The target was the protein component of bacterial ribonuclease P: MDKRCSERFPRRLRILGTSDYRAIYEDGQKVASRRFVLFVRRNRLGHLRLGITVSRRIGKAVVRNRIKRLLREVFRRAQAEIPDSFDLVVNATQGCAGARYDSLHAEFLAAVQKAARLWGGA

The starting antibody Fv, numbered sequentially along each chain, was: VH: QVQLVQSGAEVKKPGASVKVSCKASGYIDPFLLIHWVRQAPGQGLEWMGRIFVFYGVTKYAPRLQDRVTMTRDTSTSTVYMELSSLRSEDTAVYYCAREEEASIVYWGQGTTVTVSS VL: DVVMTQSPLSLPVTLGQPASISCKSSQSVNEYYLIDLLNWFQQRPGQSPRRLIYWGSDRSSGVPDRFSGSGSGTDFTLKISRVEAEDVGVYYCMQSMFLPPTFGQGTRLEIK

Structure prediction before any mutation:
């Protein structure tokens, strides 16, 4: 395991369990941007968690791993701006390949904010 | 090249059940999402439900929730739609359809289900 | 449920002329940085539906550029700049932002 990866994205911030993924895909609020589809479900942990999926259709492993690293960095820096306790699953689209950090960050925040309104207003 | 291949036509009597299969060629990843949509003769498209193939998580149209069940076999990349307590108004072509990037993109060839006494 | 209302339901068109199909949703989904989960499908006689437009305005691979999608909020339009004989069929819009996903009633395009 890469130590820098573990320090910036510790296990407690990861969605790892199959039952958690099932709940998020069943009950989560779906919001889409050109670079990803986001599923958002409220949790009771007092903090955010992230899961990322990148289809093999988007590119080879080097491309997919770069996308994952970029989305983790967006998540890490966005945590202070998201007061809610959410589980966030991000499904990257083709548009995520070659995306710039600033675009992803803005889209991620907009998507979480919309999902929060839909979750609260549903 | 993505293909969805459905099982053959079925003829059923009212009150019976039908189970239609849909095999997806290629891969399963955690967000592979298959929808079922039906079309009665001369009518429009009606969404029946969807299943996340890897996780087995389903959502059904409220009108059909009591009669429809969707399942899958991840080892064969196959999904199934079962409709019970069949009525003559369930006569339709049943389509499976694959969602990518939050949009239905590929459709199966359709399975005709005829319900007649 | 979100209601999708198409107009017209029947659309006779002369070959080579433009065609336009309206789709209105009962709920708005427009947001800055985000996309509308609005699709257009074509169903030729005897065939399965085929995706033409996704995300409100993006053309699917292999779809001729005479097809275009536009609109925002609650109002969406599919346009065919010059109708060809192969365009005969029924056209459906569909929203997939809210559960359950819902289709418009369909627009039958015919050559007159």
């Amino acid at each position: 395991m890469d130590k820098r990866c573990s320090e910036r994205f510790p296990r407690r911030l990861r969605i790892l369990g199959t039952s958690d993924y099932r709940a998020i895909y069943e009950d989560g609020q779906k919001v889409a941007s050109r670079r990803f589809v986001l599923f958002v479900r409220r949790n009771r942990l007092g903090h955010l968690r992230l899961g990322i999926t990148v289809s093999r259709r988007i590119g080879k492993a080097v491309v997919r791993n770069r996308i994952k690293r970029l989305l983790r960095e967006v998540f890490r820096r966005a945590q202070a701006e998201i007061p809610d306790s959410f589980d966030l699953v991000v499904n990257a689209t083709q548009g995520c390949a070659g995306a710039r950090y600033d675009s992803l960050h803005a889209e991620f925040l907009a998507a979480v904010q919309k999902a929060a309104r839909l979750w609260g207003g549903a | 090249q993505v293909q969805l291949v459905q099982s053959g036509a079925e003829v059923k009597k009212p009150g019976a059940s039908v189970k239609v299969s849909c095999k997806a060629s290629g891969y399963i990843d955690p967000f592979l999402l298959i929808h079922w949509v039906r079309q009665a003769p001369g009518q429009g498209l009606e969404w029946m439900g969807r299943i996340f193939v890897f996780y087995g998580v389903t959502k059904y149209a409220p009108r059909l929730q009591d009669r429809v069940t969707m399942t899958r076999d991840t080892s064969t990349s196959t999904v199934y739609m079962e409709l019970s307590s069949l009525r003559s108004e369930d006569t339709a072509v049943y389509y499976c359809a694959r969602e990518e990037e939050a949009s239905i993109v590929y459709w199966g060839q359709g399975t005709t289900v005829t319900v007649s006494s | 449920d979100v209601v999708m209302t198409q107009s017209p339901l029947s659309l006779p068109v002369t070959l080579g002329q433009p065609a336009s199909i309206s789709c209105k949703s009962s709920q708005s989904v427009n947001e800055y940085y985000l996309i509308d989960l609005l699709n257009w499908f074509q169903q030729r006689p005897g065939q399965s539906p085929r995706r033409l437009i996704y995300w409100g305005s993006d053309r699917s691979s292999g779809v001729p550029d005479r097809f275009s999608g536009s609109g925002s909020g609650t109002d969406f339009t599919l346009k065919i700049s010059r109708v060809e004989a192969e365009d005969v069929g029924v056209y459906y819009c569909m929203q997939s932002m809210f559960l359950p996903p819902t289709f418009g009633q369909g627009t039958r395009l015919e050559i007159k």

All structures and binding effects described here were computed, and none was measured.

## Trial 1: heavy Phe31→Thr

With heavy Phe31→Thr in CDR-H1, the antibody was predicted to bind more tightly than the starting design. The phenylalanine had rested against target Thr53, Ser55 and Asn91, and threonine kept Thr53 and Asn91. Elsewhere, heavy Lys59 gained a hydrogen bond to the backbone of target Glu26, while heavy Glu99 lost its salt bridge to target Lys30. A smaller side chain may have let the surrounding loops settle better. This variant became the incumbent, the design to beat.

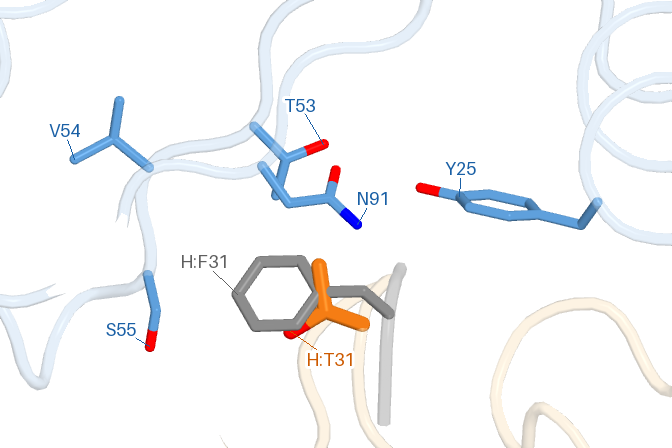
Heavy Phe31→Thr near target Thr53, Ser55 and Asn91, with the old side chain gray, the new one orange and target residues blue. These views use one predicted model apiece and draw its polar contacts as dashes; a bond that most other predictions lack is treated as absent in the text.

## Trial 2: heavy Glu101→Asn

Heavy Glu101→Asn, in CDR-H3, gave a variant predicted to bind more weakly. Like glutamate, asparagine lay against target Thr93 and hydrogen-bonded to the backbone of target Gln94. However, the light chain lost backbone hydrogen bonds to target Ala32 and Lys30. Those losses, or the removal of negative charge near target Arg57, could account for the result. The incumbent stayed.

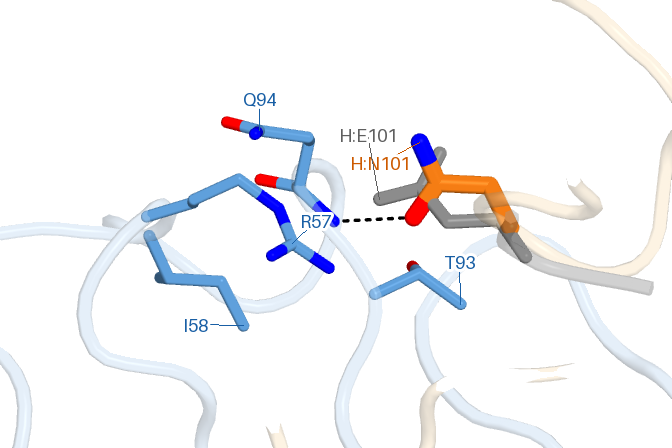
Heavy Glu101→Asn beside target Arg57, Thr93 and Gln94.

## Trial 3: heavy Glu99→Gly

The heavy Glu99→Gly variant was predicted to bind far more weakly and was dropped. This CDR-H3 glutamate had only grazed target Lys30, and glycine made no lasting contact. The pose shifted: heavy Glu101 now paired with target Lys30, while heavy Pro30, Thr31 and Phe52 lost their packing against target Thr53, Asn91 and Phe39, respectively. Glycine removes the charge and loosens the backbone, so the glutamate may have helped position the loop despite touching so little.

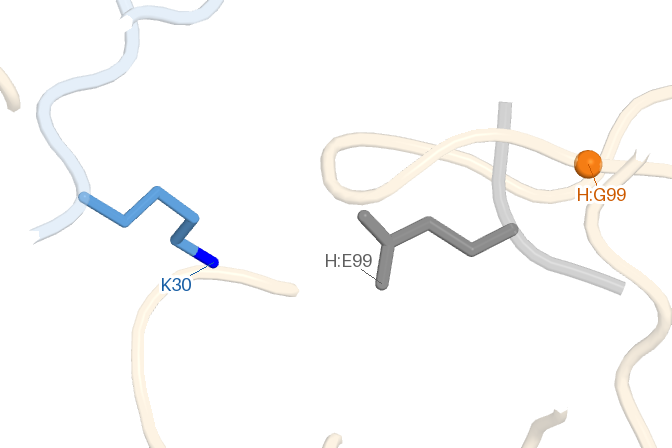
Heavy Glu99→Gly with target Lys30.

## Trial 4: heavy Ala102→Pro

After heavy Ala102→Pro, also in CDR-H3, the antibody was predicted to bind more weakly. Alanine had brushed target Ala32 and Val37, whereas proline sat firmly against Ala32. But heavy Glu100 lost its salt bridge to target Arg57, and heavy Glu101 left target Thr93 and Gln94 for Asn91. Proline's ring restricts the backbone and probably reshaped the loop at its neighbors' expense. Alanine was retained.

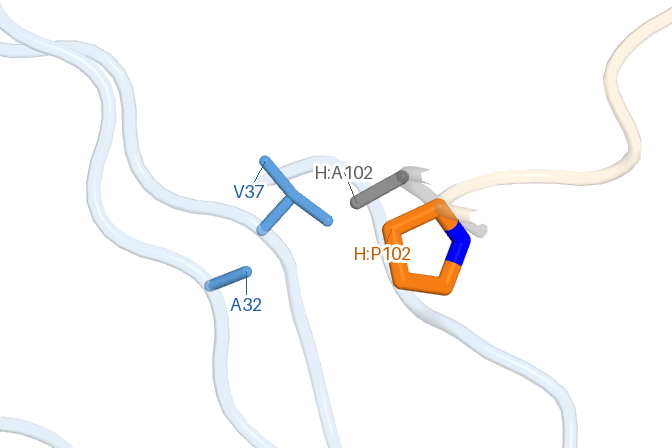
Heavy Ala102→Pro near target Ala32 and Val37.

## Trial 5: heavy Glu101→Asp

Heavy Glu101→Asp produced a design predicted to bind more tightly. Aspartate preserved the contacts with target Thr93 and Gln94 and added a salt bridge to target Arg57, which heavy Glu100 gave up. Heavy Glu99 regained its bridge to target Lys30, and heavy Arg98 no longer sat close to the like-charged target Arg57. Since the similarly sized but neutral asparagine had fared poorly, the benefit likely required both short reach and negative charge. The mutation was carried forward.

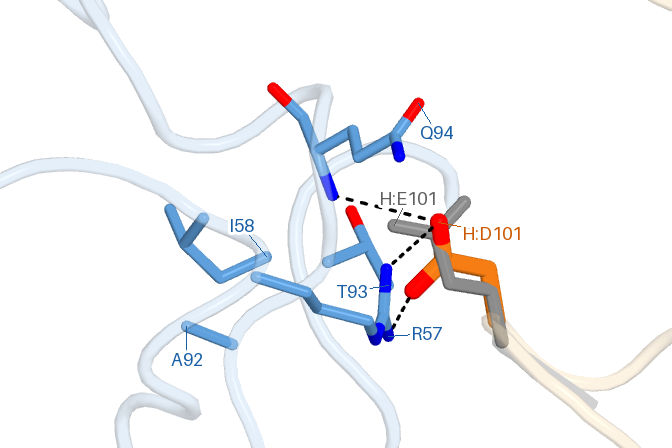
Heavy Glu101→Asp among target Arg57, Thr93 and Gln94.

## Trial 6: heavy Thr58→Ile

Predicted binding was essentially unchanged by heavy Thr58→Ile. Neither residue at this CDR-H2 position made sustained contact with the target, so the added hydrophobic surface apparently had nothing to engage. The incumbent stood.

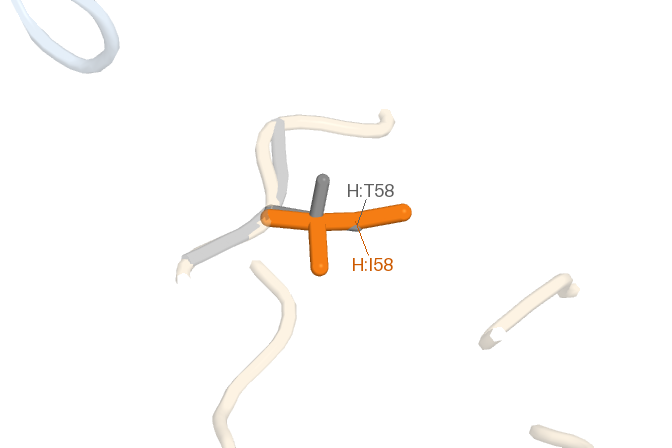
Heavy Thr58→Ile, with no target residue close enough to draw.

## Trial 7: light Asp58→Gly

The light Asp58→Gly variant was predicted to bind about as tightly as the incumbent and was not adopted. The CDR-L2 aspartate had formed a salt bridge with target Arg34, and glycine offered no replacement. A salt bridge can be worth little when water solvates the separated charges well, which may have been the case here.

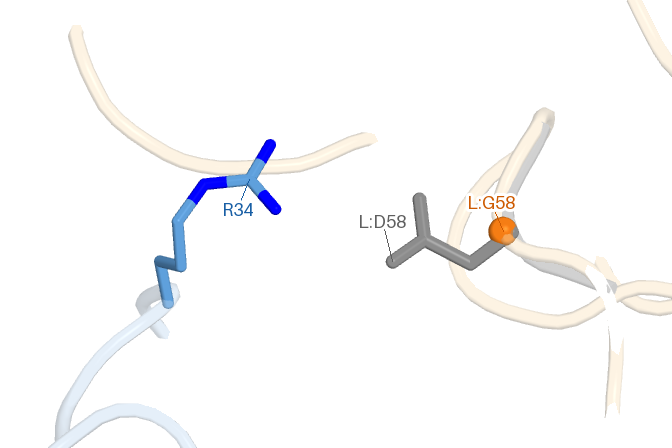
Light Asp58→Gly beside target Arg34.

## Trial 8: heavy Thr31→Ile

Heavy Thr31→Ile made little difference to predicted binding. Isoleucine leaned on target Thr53 and Asn91 just as threonine had. Both are branched near the backbone, but only threonine has a hydroxyl, suggesting that this group was dispensable. Threonine remained.

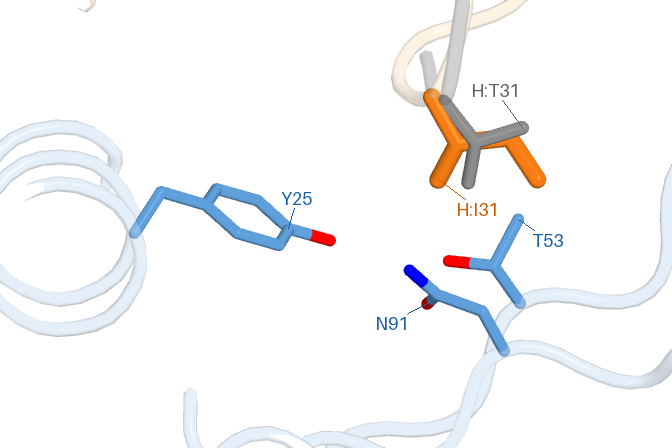
Heavy Thr31→Ile near target Tyr25, Thr53 and Asn91.

## Trial 9: light Glu31→Gln

With light Glu31→Gln in CDR-L1, predicted binding stayed level. Glutamate's salt bridge with target Lys114 gave way to packing between the neutral glutamine and target Val31. The two interactions may have been of similar value, and the incumbent kept its glutamate.

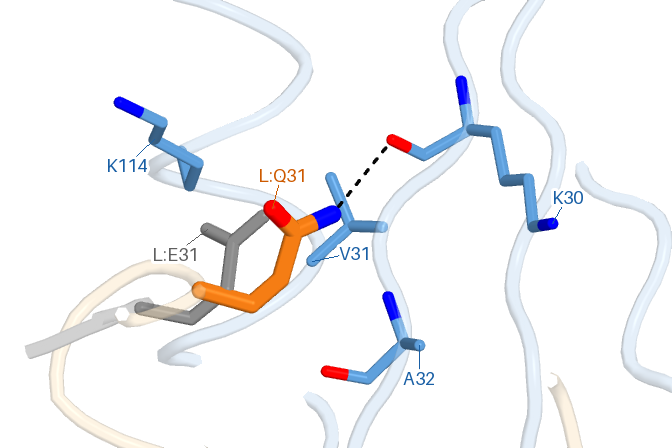
Light Glu31→Gln with target Val31 and Lys114.

## Trial 10: light Leu34→Asn

Light Leu34→Asn left the binding prediction about where it was. Leucine had nestled against target Val31 and Ser33, while the more polar asparagine only skimmed target Arg34. Other CDR-L1 residues perhaps compensated, as light Glu31 gained a hydrogen bond to the backbone of target Ala32 and light Tyr32 met target Ala110. The mutation was set aside.

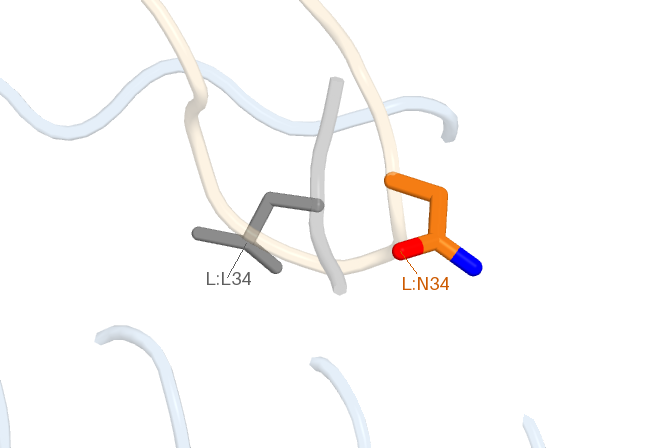
Light Leu34→Asn, with the old binder overlaid on the new pose and no target residue near enough to draw.

## Trial 11: light Tyr33→Ser

Carrying light Tyr33→Ser, the antibody was predicted to bind more tightly. Tyrosine had lain against target Ala110 in a helix. Serine instead touched target Ala32 in a strand and hydrogen-bonded to its backbone, while its own backbone bonded to target Lys114.

The backbones of light Asn30 and Leu34 also gained hydrogen bonds, to target Lys114 and Ala32 respectively, and light Tyr32 reached target Leu118. Removing the bulky ring plausibly let CDR-L1 fit closely against both strand and helix, outweighing the loss of light Glu31's salt bridge. This design became the incumbent.

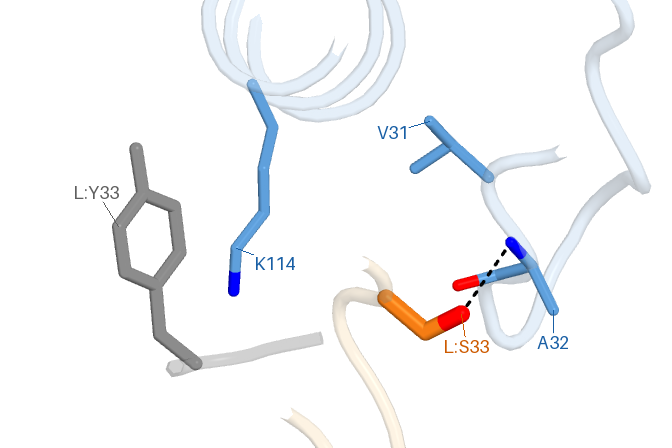
Light Tyr33→Ser near target Val31, Ala32 and Lys114, with the old binder overlaid on the new pose.

## Trial 12: heavy Phe52→Trp

Heavy Phe52→Trp, in CDR-H2, had no clear effect on predicted binding. Either aromatic side chain packed against target Tyr25 and Phe39, so the larger ring found no new partner. A new backbone hydrogen bond from light Glu31 to target Lys114 may have been offset by repulsion between heavy Arg50 and target Lys30. Phenylalanine was kept.

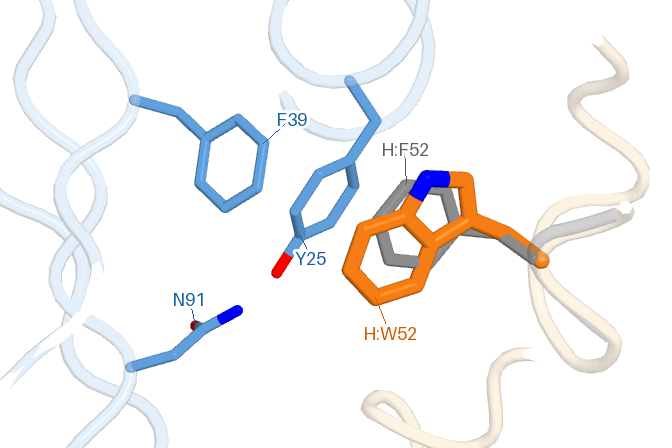
Heavy Phe52→Trp beside target Tyr25, Phe39 and Asn91.

## Trial 13: heavy Gly56→Asn

The heavy Gly56→Asn variant was predicted to bind much like the incumbent, which stayed in place. Although its CDR-H2 neighbors touched the target, this position had no persistent contact before or after, and it seemed to tolerate a side chain.

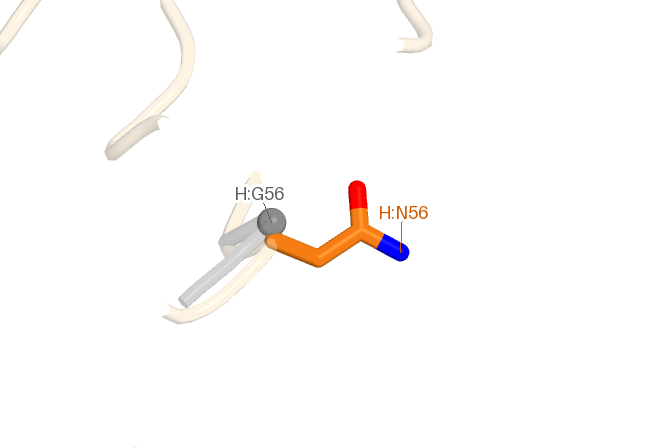
Heavy Gly56→Asn, with no target residue within drawing range.

## Trial 14: heavy Tyr27→Lys

No appreciable change in binding was predicted for heavy Tyr27→Lys. The CDR-H1 tyrosine had rested on target Arg56 and Arg57, whereas lysine scarcely reached Arg56. Less packing and a positive charge near two arginines would ordinarily be unfavorable, so the contacts did not explain this result. Tyrosine remained.

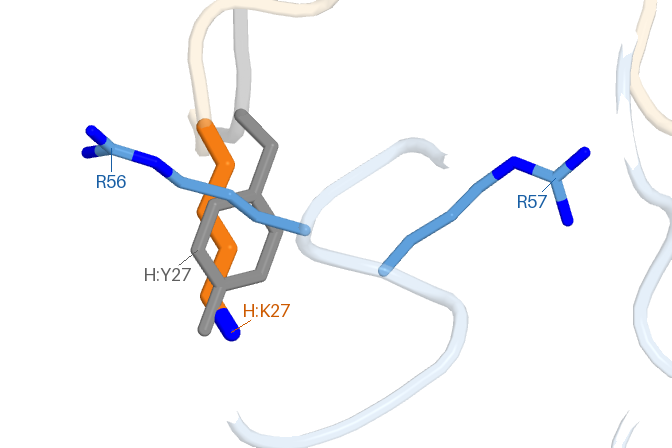
Heavy Tyr27→Lys with target Arg56 and Arg57.

## Trial 15: heavy Thr31→Asn

Predicted binding held steady with heavy Thr31→Asn, and the incumbent was retained. Asparagine maintained the packing against target Thr53 and Asn91, while heavy Asp29 gained a hydrogen bond to the backbone of target Arg56. With threonine, isoleucine and asparagine all comparable, modest size appeared to matter more here than polarity.

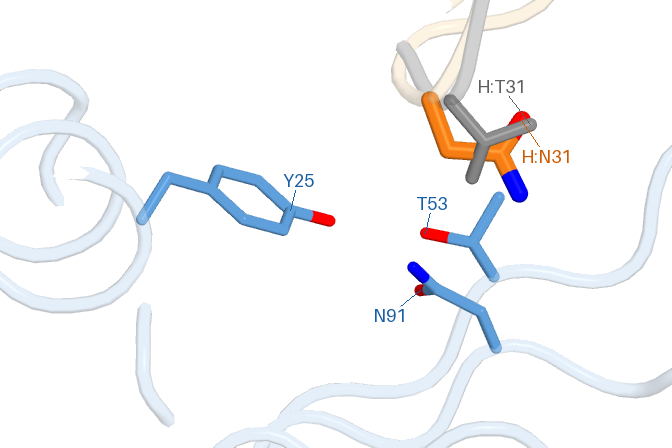
Heavy Thr31→Asn near target Tyr25, Thr53 and Asn91.

## Trial 16: light Leu37→Asn

Light Leu37→Asn was predicted to leave binding roughly the same. Leucine's packing against target Ala32 dwindled to a faint touch, and light Ser33 lost its hydrogen bond to that residue. New contacts from light Glu31 and Leu34 to target Lys114 may have made up the difference. The mutation was not kept.

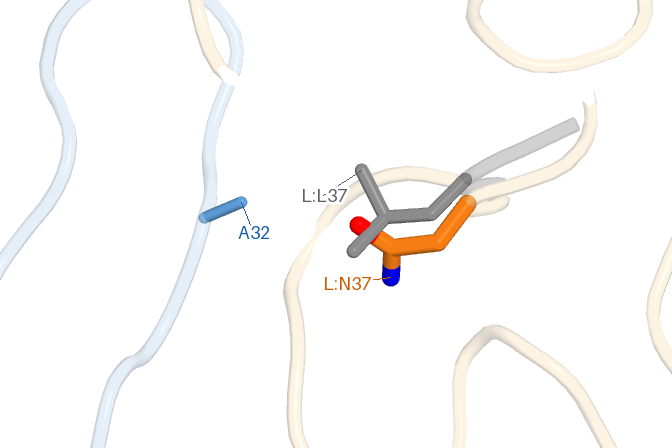
Light Leu37→Asn beside target Ala32.

## The best design

The best design combined heavy Phe31→Thr, heavy Glu101→Asp and light Tyr33→Ser. It was predicted to bind far more tightly than the start, with a confidently modelled interface.

Its sequence was: VH: QVQLVQSGAEVKKPGASVKVSCKASGYIDPTLLIHWVRQAPGQGLEWMGRIFVFYGVTKYAPRLQDRVTMTRDTSTSTVYMELSSLRSEDTAVYYCAREEDASIVYWGQGTTVTVSS VL: DVVMTQSPLSLPVTLGQPASISCKSSQSVNEYSLIDLLNWFQQRPGQSPRRLIYWGSDRSSGVPDRFSGSGSGTDFTLKISRVEAEDVGVYYCMQSMFLPPTFGQGTRLEIK

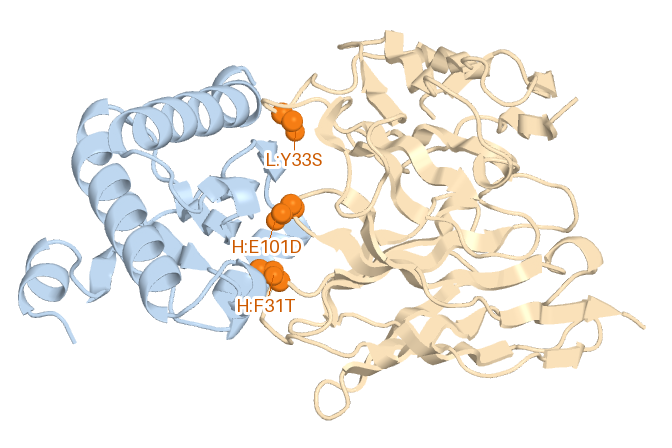
The final complex, with the target pale blue, the binder pale orange and side chains that differ from the start as orange spheres.

## What the target wanted

In the heavy chain, the predictions favored an acidic CDR-H3, with Glu99 facing target Lys30 and a short Asp101 serving target Arg57, Thr93 and Gln94. They also favored a modestly sized residue at heavy 31 against target Thr53 and Asn91. Either phenylalanine or tryptophan suited heavy 52, which joined heavy Tyr55 and Val57 around target Tyr25, although those two were never varied.

In the light chain, the predictions favored a small, polar serine at 33, with CDR-L1 hydrogen-bonding to target Ala32 and Lys114. The salt bridges from light 31 and 58 and the leucines at light 34 and 37 were individually dispensable. The choices to avoid were bulky rings at heavy 31 and light 33, glycine at heavy 99, a neutral amide at heavy 101 and proline at heavy 102.